A binder for the sulfur carrier subunit of human molybdopterin synthase has to settle on a chemically mixed surface. Aliphatic and aromatic side chains lie among charged and polar ones, on strands and loops, and any polar group that gets covered must find a partner to make up for the water it loses.

The target sequence: MVPLCQVEVLYFAKSAEITGVRSETISVPQEIKALQLWKEIETRHPGLADVRNQIIFAVRQEYVELGDQLLVLQPGDEIAVIPPISGG

The starting design, a helical minibinder of 83 residues: QSRIELLDLQMEALAQYYEENGLPEKAAEARERWERRKREVEEEEEDGGGGEARRYRRLLRAFLEILREAMEAVRAKRRAARQ

Folding the sequences together gives this model.
């Protein structure tokens, strides 16, 4: 069993429109693969699939590729979802 | 569509984040800093040589520095508003 960790997700630009919030706190496994972390977020907000291939996904302001990289999260870590700006 | 062009649009998303959080002057400063950094990287690549991947990594690092400052500034503004 992997302990859960509360982290804050920040949604920039269109991702905030898709999710309806600018930020939220989610509970996720403290040790989690980057792709799985994204999938946890996408499961909560399925519309984010539309921008998946164009985002910068940053954990503690470090770029994270969506793959098998293992992340070790700390409570209160900030996750940024940054799609490109698009016209209105 | 190059990753650098995409990153440029992501920098505009960061400027929008500043504006949405009541920090329009910081948004302007971030845009100016970004344009300056793009010129610096372009000039250095012409003189020293280097591939698209190297330019992207340098600009991504600069973007992440600006992102960190933006997140800290918005946090600080939110703390002050609670006081």
């Amino acid at each position: 069993m992997v302990p859960l960790c509360q982290v804050e997700v920040l949604y920039f630009a269109k991702s905030a429109e898709i999710t309806g919030v600018r930020s939220e706190t989610i509970s996720v496994p403290q040790e989690i693969k980057a792709l799985q972390l994204w999938k946890e977020i996408e499961t909560r907000h399925p519309g984010l699939a539309d921008v998946r291939n164009q985002i910068i996904f940053a954990v503690r302001q470090e770029y994270v590729e969506l793959g098998d990289q293992l992340l070790v999260l700390q409570p209160g870590d900030e996750i940024a979802v940054i799609p490109p700006i698009s016209g209105g | 569509q190059s990753r650098i062009e995409l990153l440029d649009l992501q920098m505009e998303a960061l400027a929008q984040y500043y504006e949405e959080n009541g920090l329009p002057e910081k948004a302007a400063e971030a845009r100016e800093r970004w344009e300056r950094r793009k010129r610096e990287v372009e000039e250095e690549e012409e003189d020293g040589g280097g591939g698209e991947a190297r330019r992207y990594r340098r600009l991504l690092r600069a973007f992440l520095e600006i992102l960190r400052e933006a997140m800290e500034a918005v946090r600080a503004k939110r703390r002050a508003a609670r006081q």

No affinity measurements support what follows; the structures and outcomes are all predictions.

The first variant put serine in place of Leu6, which lay in the binder's first helix against the target's Gln54 and Pro84. Following this mutation, the complex was predicted to be far less stable, and the starting design remained the running best. No reliable bound arrangement emerged. A small hydroxyl side chain probably could not cover the proline ring as leucine had.

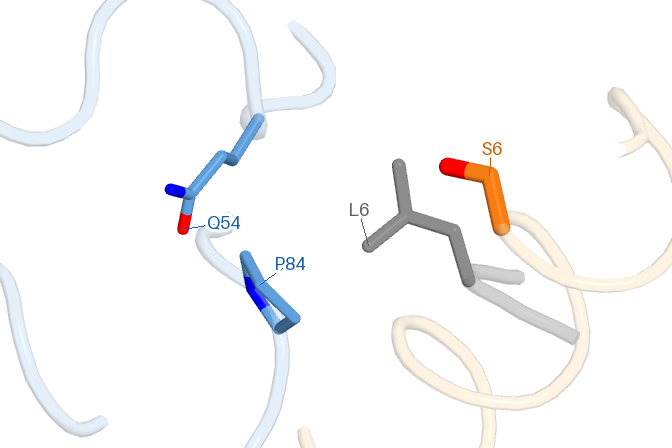
Serine (orange, new) in place of Leu6 (gray, old), with the target's Gln54 and Pro84 in blue. Each close-up shows one of several predicted models, with close polar atoms joined by dashes; a bond that most other predictions lack is treated as absent in the text.

Next came aspartate in place of Gln10, a first-helix residue that hydrogen-bonded to the target backbone at Gln54 and Ile82 and rested against Ile56, Ile82 and Pro84. In this variant, the binder's modelled hold was far weaker, and its placement uncertain. Aspartate is shorter and cannot donate hydrogen bonds as an amide does, so it probably brought an unpartnered charge among backbone carbonyls and hydrocarbon.

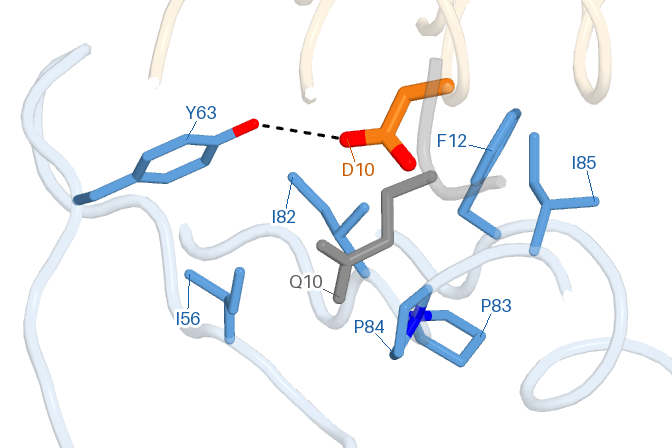
Aspartate in place of Gln10, with target residues including Ile56, Ile82 and Pro84.

In the third helix, leucine was tried in place of Arg68, which leaned on the target's Gln61. By the model's reckoning, this was a far weaker binder than the running best. It had no dependable structure, and the Gln61 contact hardly explained so large a loss, though a polar stretch of the target may simply have suited arginine better.

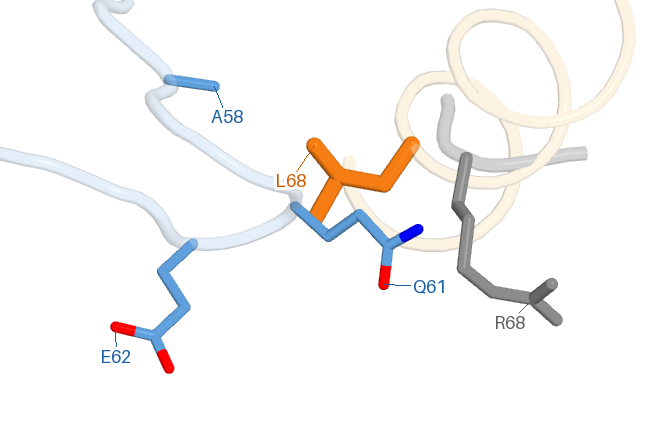
Leucine in place of Arg68, with the target's Ala58, Gln61 and Glu62.

Another variant had tryptophan in place of Leu6, the neighbour of the target's Gln54 and Pro84. Carrying it, the binder formed a predicted interaction far weaker than that of the running best. It could not be placed with confidence. Taken with the serine result, this suggested a need for moderate size as well as nonpolar character.

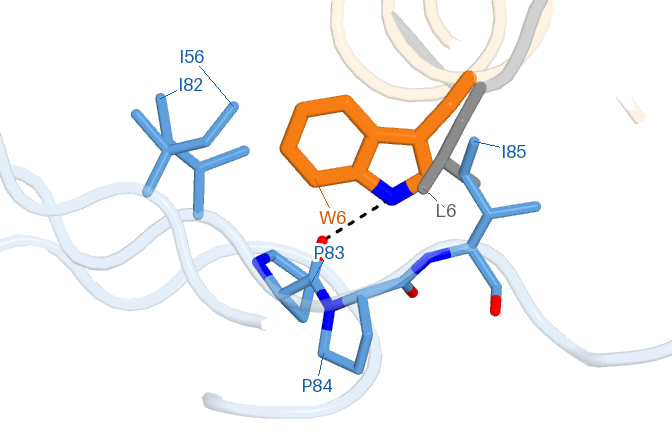
Tryptophan in place of Leu6, with the old binder overlaid on the new pose and target residues including Ile82, Pro84 and Ile85.

Tyrosine then went in place of Leu60, a third-helix residue touching the target's Tyr63. Following the mutation, the computed complex was less stable. The new ring reached the target's Ile56 as well as Tyr63, and binder Leu64 met target Glu62. However, binder Leu6 left Gln54 and Pro84, and binder Glu20 lost its salt bridge to target Arg22. Making room for the ring may have shifted the first helix.

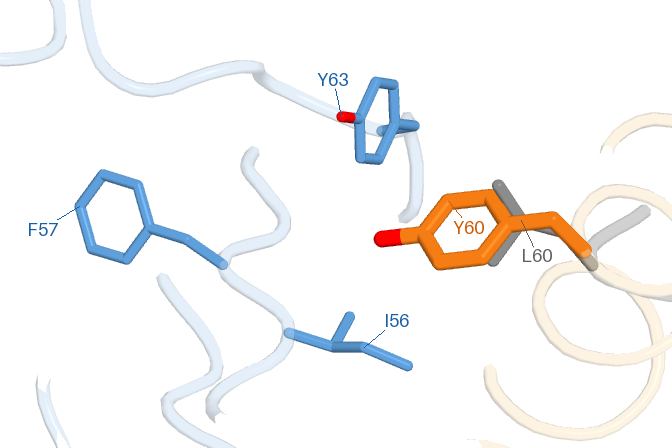
Tyrosine in place of Leu60, with the target's Ile56, Phe57 and Tyr63.

The next variant combined glycine in place of Leu9, leucine in place of Phe63 and alanine in place of Arg82. Leu9, in the first helix, had touched the target's Pro84 and Ile85 and shared a backbone hydrogen bond with Ile85. In the third helix, Phe63 had covered the target's Ile56 and Ile82, while Arg82 had no lasting partner. In this variant, the predicted hold was stronger, and it became the running best.

Gly9 kept the backbone bond, which needs no side chain, Leu63 only grazed Ile56, and Ala82 stayed out of contact. Elsewhere, the binder's Leu14, Leu60 and Leu67 newly reached the target's Phe12, Ile56 and Gln61, respectively. The helices may have settled differently, but no single mutation could be credited.

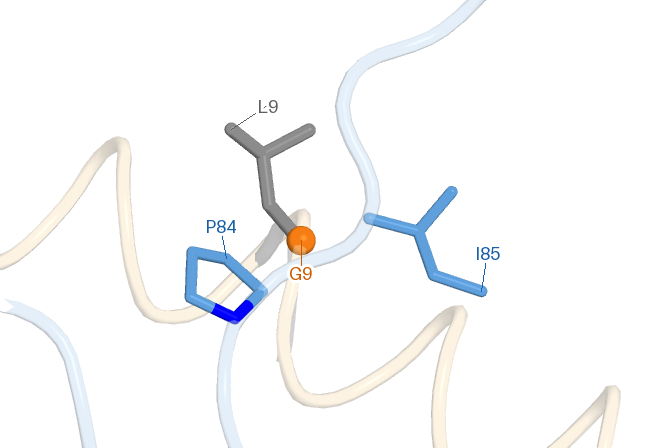
Glycine in place of Leu9, with the target's Pro84 and Ile85.

On that background, asparagine was put in place of Glu12, which lay in the first helix against the target's Ile85. By the model's reckoning, the variant bound about as well as the running best, and it was not kept. Asn12 still touched Ile85 and added a hydrogen bond to its backbone, and binder Glu20 rested against target Arg22. Binder Arg75, though, lost a salt bridge to target Glu78, perhaps cancelling the gains.

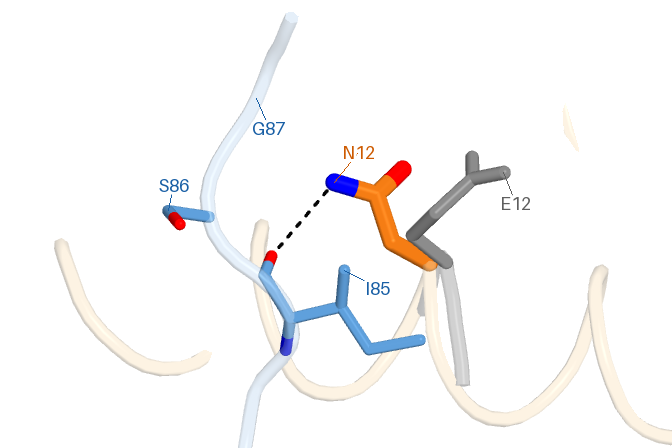
Asparagine in place of Glu12, with the target's Ile85, Ser86 and Gly87.

Leucine in place of Gln10, valine in place of Ala13 and serine in place of Leu60 were tried together. Gln10 had bonded to the target backbone at Gln54 and Ile82, Ala13 had touched Ile85, and Leu60 had lain on Ile56 and Tyr63. Carrying all three, the binder formed a far weaker modelled interaction than the running best, with no trustworthy arrangement. Loss of the glutamine amide would fit the earlier aspartate result, but crowding by valine or lost coverage at position 60 could also have contributed.

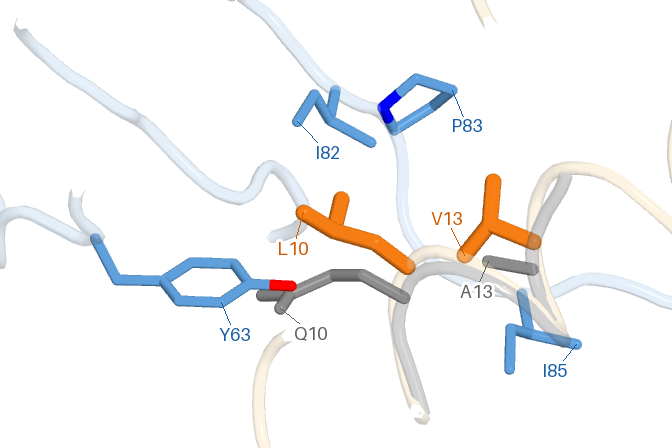
Leucine in place of Gln10 and valine in place of Ala13, with the old binder overlaid on the new pose and the target's Tyr63, Ile82, Pro83 and Ile85.

Leucine was then tried in place of Glu12, beside the target's Ile85. Following this mutation, the complex was predicted to be more stable, and the variant became the running best. Leu12 touched the same isoleucine, and no other contact changed. Since neutral asparagine had made little difference, the gain probably came from matching hydrocarbon with hydrocarbon more than from removing a charge.

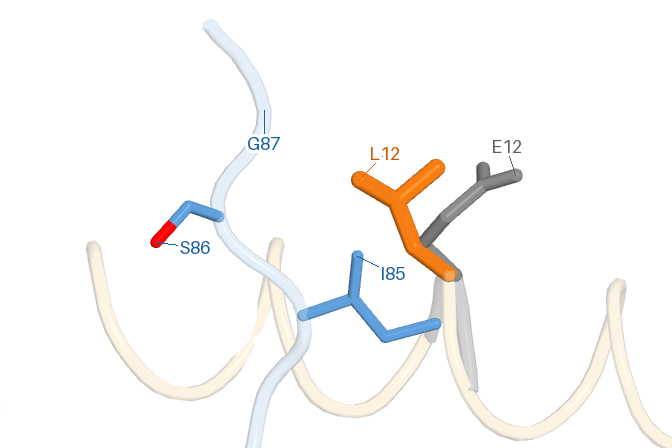
Leucine in place of Glu12, with the target's Ile85, Ser86 and Gly87.

Further along the first helix, glutamine went in place of Glu20, which lay against the target's Arg22 in a salt bridge. In this variant, the computed hold was essentially unchanged, so glutamate stayed. Gln20 still touched Arg22 without the charge pairing, while binder Tyr17 reached target Leu10 and binder Arg78 paired with target Glu8. Either the original bridge was worth little, as is common near solvent, or the new contacts compensated.

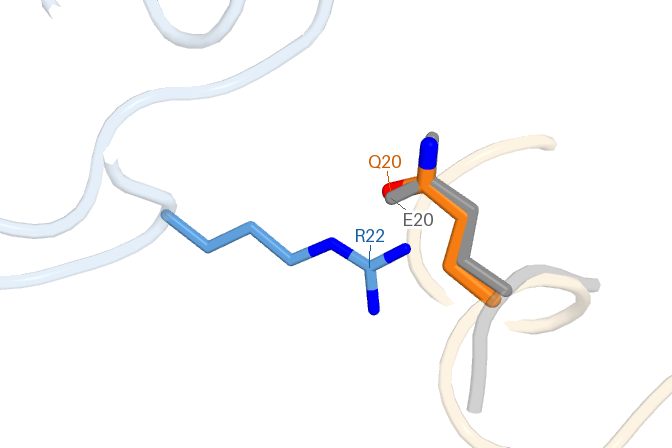
Glutamine in place of Glu20, with the target's Arg22.

In the second helix, alanine was put in place of Glu42, which had no persistent contact with the target. The model rated this variant about as good a binder as the running best, and it was set aside. Ala42 also stayed clear of the target. Binder Arg78 came near the like-charged target Arg22 and binder Leu6 left Pro84, with no evident net cost.

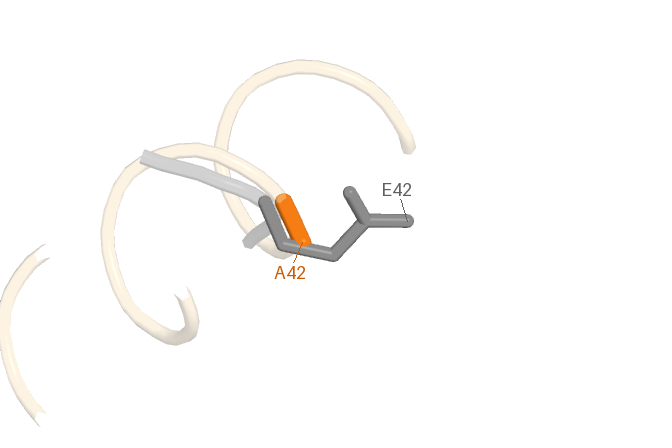
Alanine in place of Glu42, with no target residue near enough to draw.

Alanine was also tried in place of Gly51, a binder loop residue without a regular target partner. Carrying it, the binder formed a predicted interaction that roughly matched that of the running best, which was retained. Ala51 found no partner either. Binder Tyr17 met target Leu10 and Glu20 gained a backbone hydrogen bond with target Arg22, while Leu60 and Leu64 lost the target's Ile56 and Tyr63, respectively. These shifts apparently balanced out.

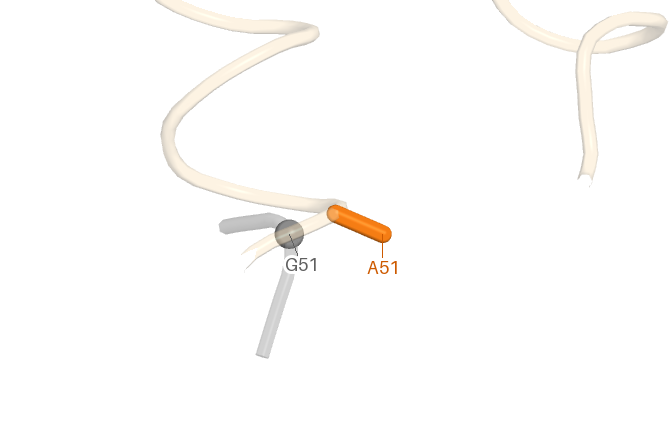
Alanine in place of Gly51, with no target residue within drawing range.

Next was asparagine in place of Arg75, the third-helix residue that formed a salt bridge with the target's Glu78. Following the mutation, the modelled complex was far less stable. Asn75 scarcely reached the glutamate. Being short and neutral, it presumably lacked both the length and the charge to engage that carboxylate.

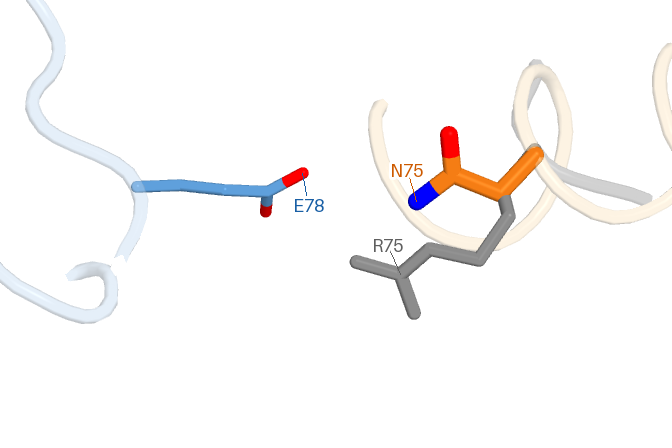
Asparagine in place of Arg75, with the target's Glu78.

Another variant combined proline in place of Gln1, alanine in place of Glu42 and glutamate in place of Gly49. Positions 1 and 49 lay in binder loops, and none of the three had engaged the target consistently. In this variant, the predicted hold was about the same, and the mutations were not carried forward. The new residues likewise stayed off the interface, which probably explained the indifference.

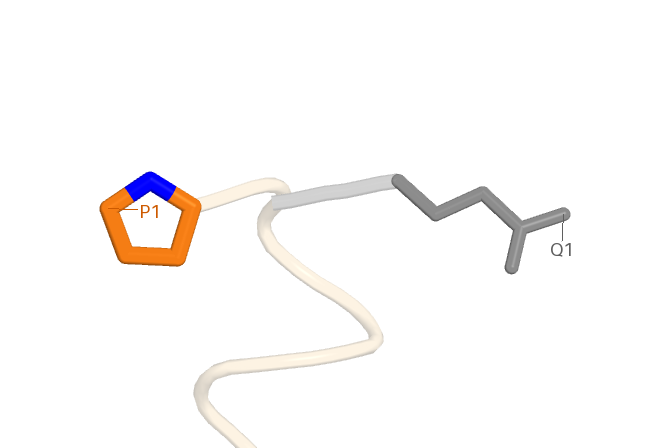
Proline in place of Gln1, with the old binder overlaid on the new pose and no target residue close enough to show.

Serine then went in place of Leu67, which sat in the third helix against the target's Phe12, Gln61 and Ile82. By the model's reckoning, this was a far weaker binder than the running best. No credible bound structure resulted. Serine likely left a gap and a poorly satisfied hydroxyl where leucine had spanned the phenylalanine and isoleucine.

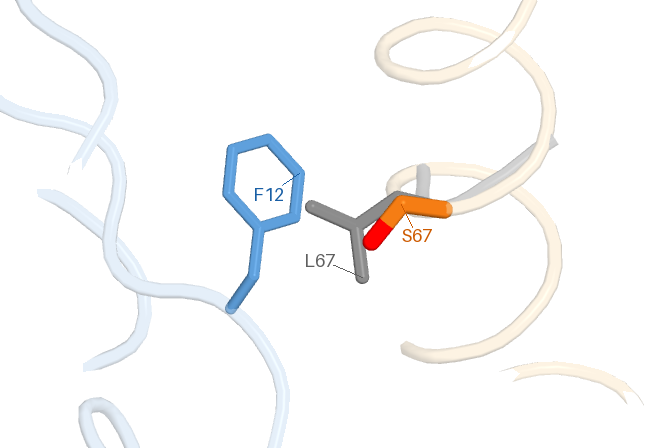
Serine in place of Leu67, with the old binder overlaid on the new pose and the target's Phe12.

One helical turn away, methionine was tried in place of Leu64, which touched the target's Tyr63. Carrying it, the binder formed a stronger predicted interaction than the running best, and the mutation was kept. Met64 held on to Tyr63 and also lay against the target's Glu62. Its longer, unbranched side chain may have followed this loop more closely.

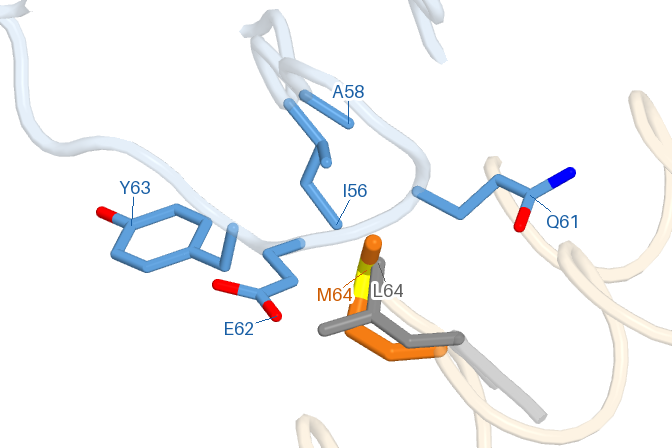
Methionine in place of Leu64, with target residues including Glu62 and Tyr63.

Phenylalanine in place of Leu63 returned the starting residue to a position where leucine only brushed the target's Ile56. Following this mutation, the computed complex was more stable, and the variant became the running best. The ring covered the target's Ile56 and Ile82, and binder Glu72 gained a hydrogen bond to target Gln61. Binder Gln10 lost touch with Pro83, and Leu14 with Phe12 and Ile82, but fuller coverage of the isoleucines seemed to outweigh that. Leu63 had thus probably been a passenger in the earlier triple variant, which shows why grouped mutations deserve separate tests.

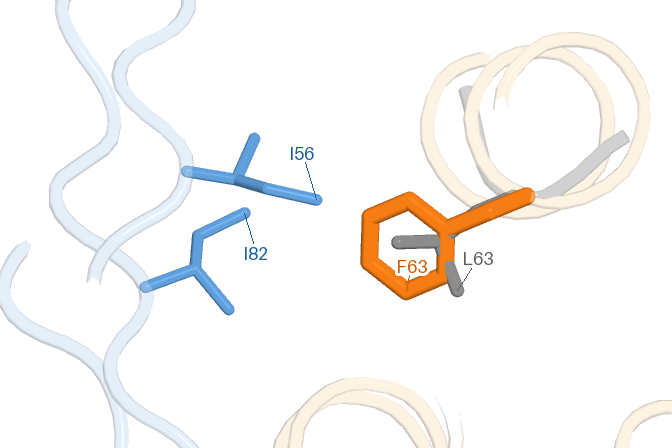
Phenylalanine in place of Leu63, with the target's Ile56 and Ile82.

This variant was the best overall, and was predicted to bind far better than the starting design. It carried glycine in place of Leu9, leucine in place of Glu12, methionine in place of Leu64 and alanine in place of Arg82.

Its sequence: QSRIELLDGQMLALAQYYEENGLPEKAAEARERWERRKREVEEEEEDGGGGEARRYRRLLRAFMEILREAMEAVRAKRRAAAQ

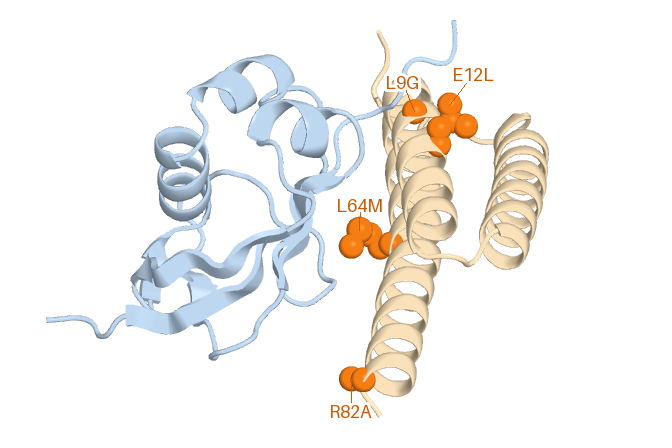
The final complex, with the target pale blue, the binder pale orange and side chains that differ from the start as orange spheres.

The predictions favored a nonpolar face on the first and third helices, supported by specific polar contacts. On the first helix, that meant glutamine at 10 to bond with the target backbone, a backbone bond from position 9 to the target's Ile85, and leucine at 12 against that same residue. On the third, it meant leucine at 60 and methionine at 64 by the target's Tyr63, phenylalanine at 63 over Ile56 and Ile82, and leucine at 67 on Phe12 and Ile82. Arginine was favored at 75, opposite the target's Glu78, and at 68, where in the final model it bonded to the backbone of Gln61 and paired with Glu62.

Mutations tried only away from the interface brought no predicted gain. The predictions argued against serine or tryptophan at 6, although Leu6 was not a steady contact in the final model, and against aspartate at 10, tyrosine at 60, a small polar residue at 67, and shorter, uncharged replacements for either interface arginine.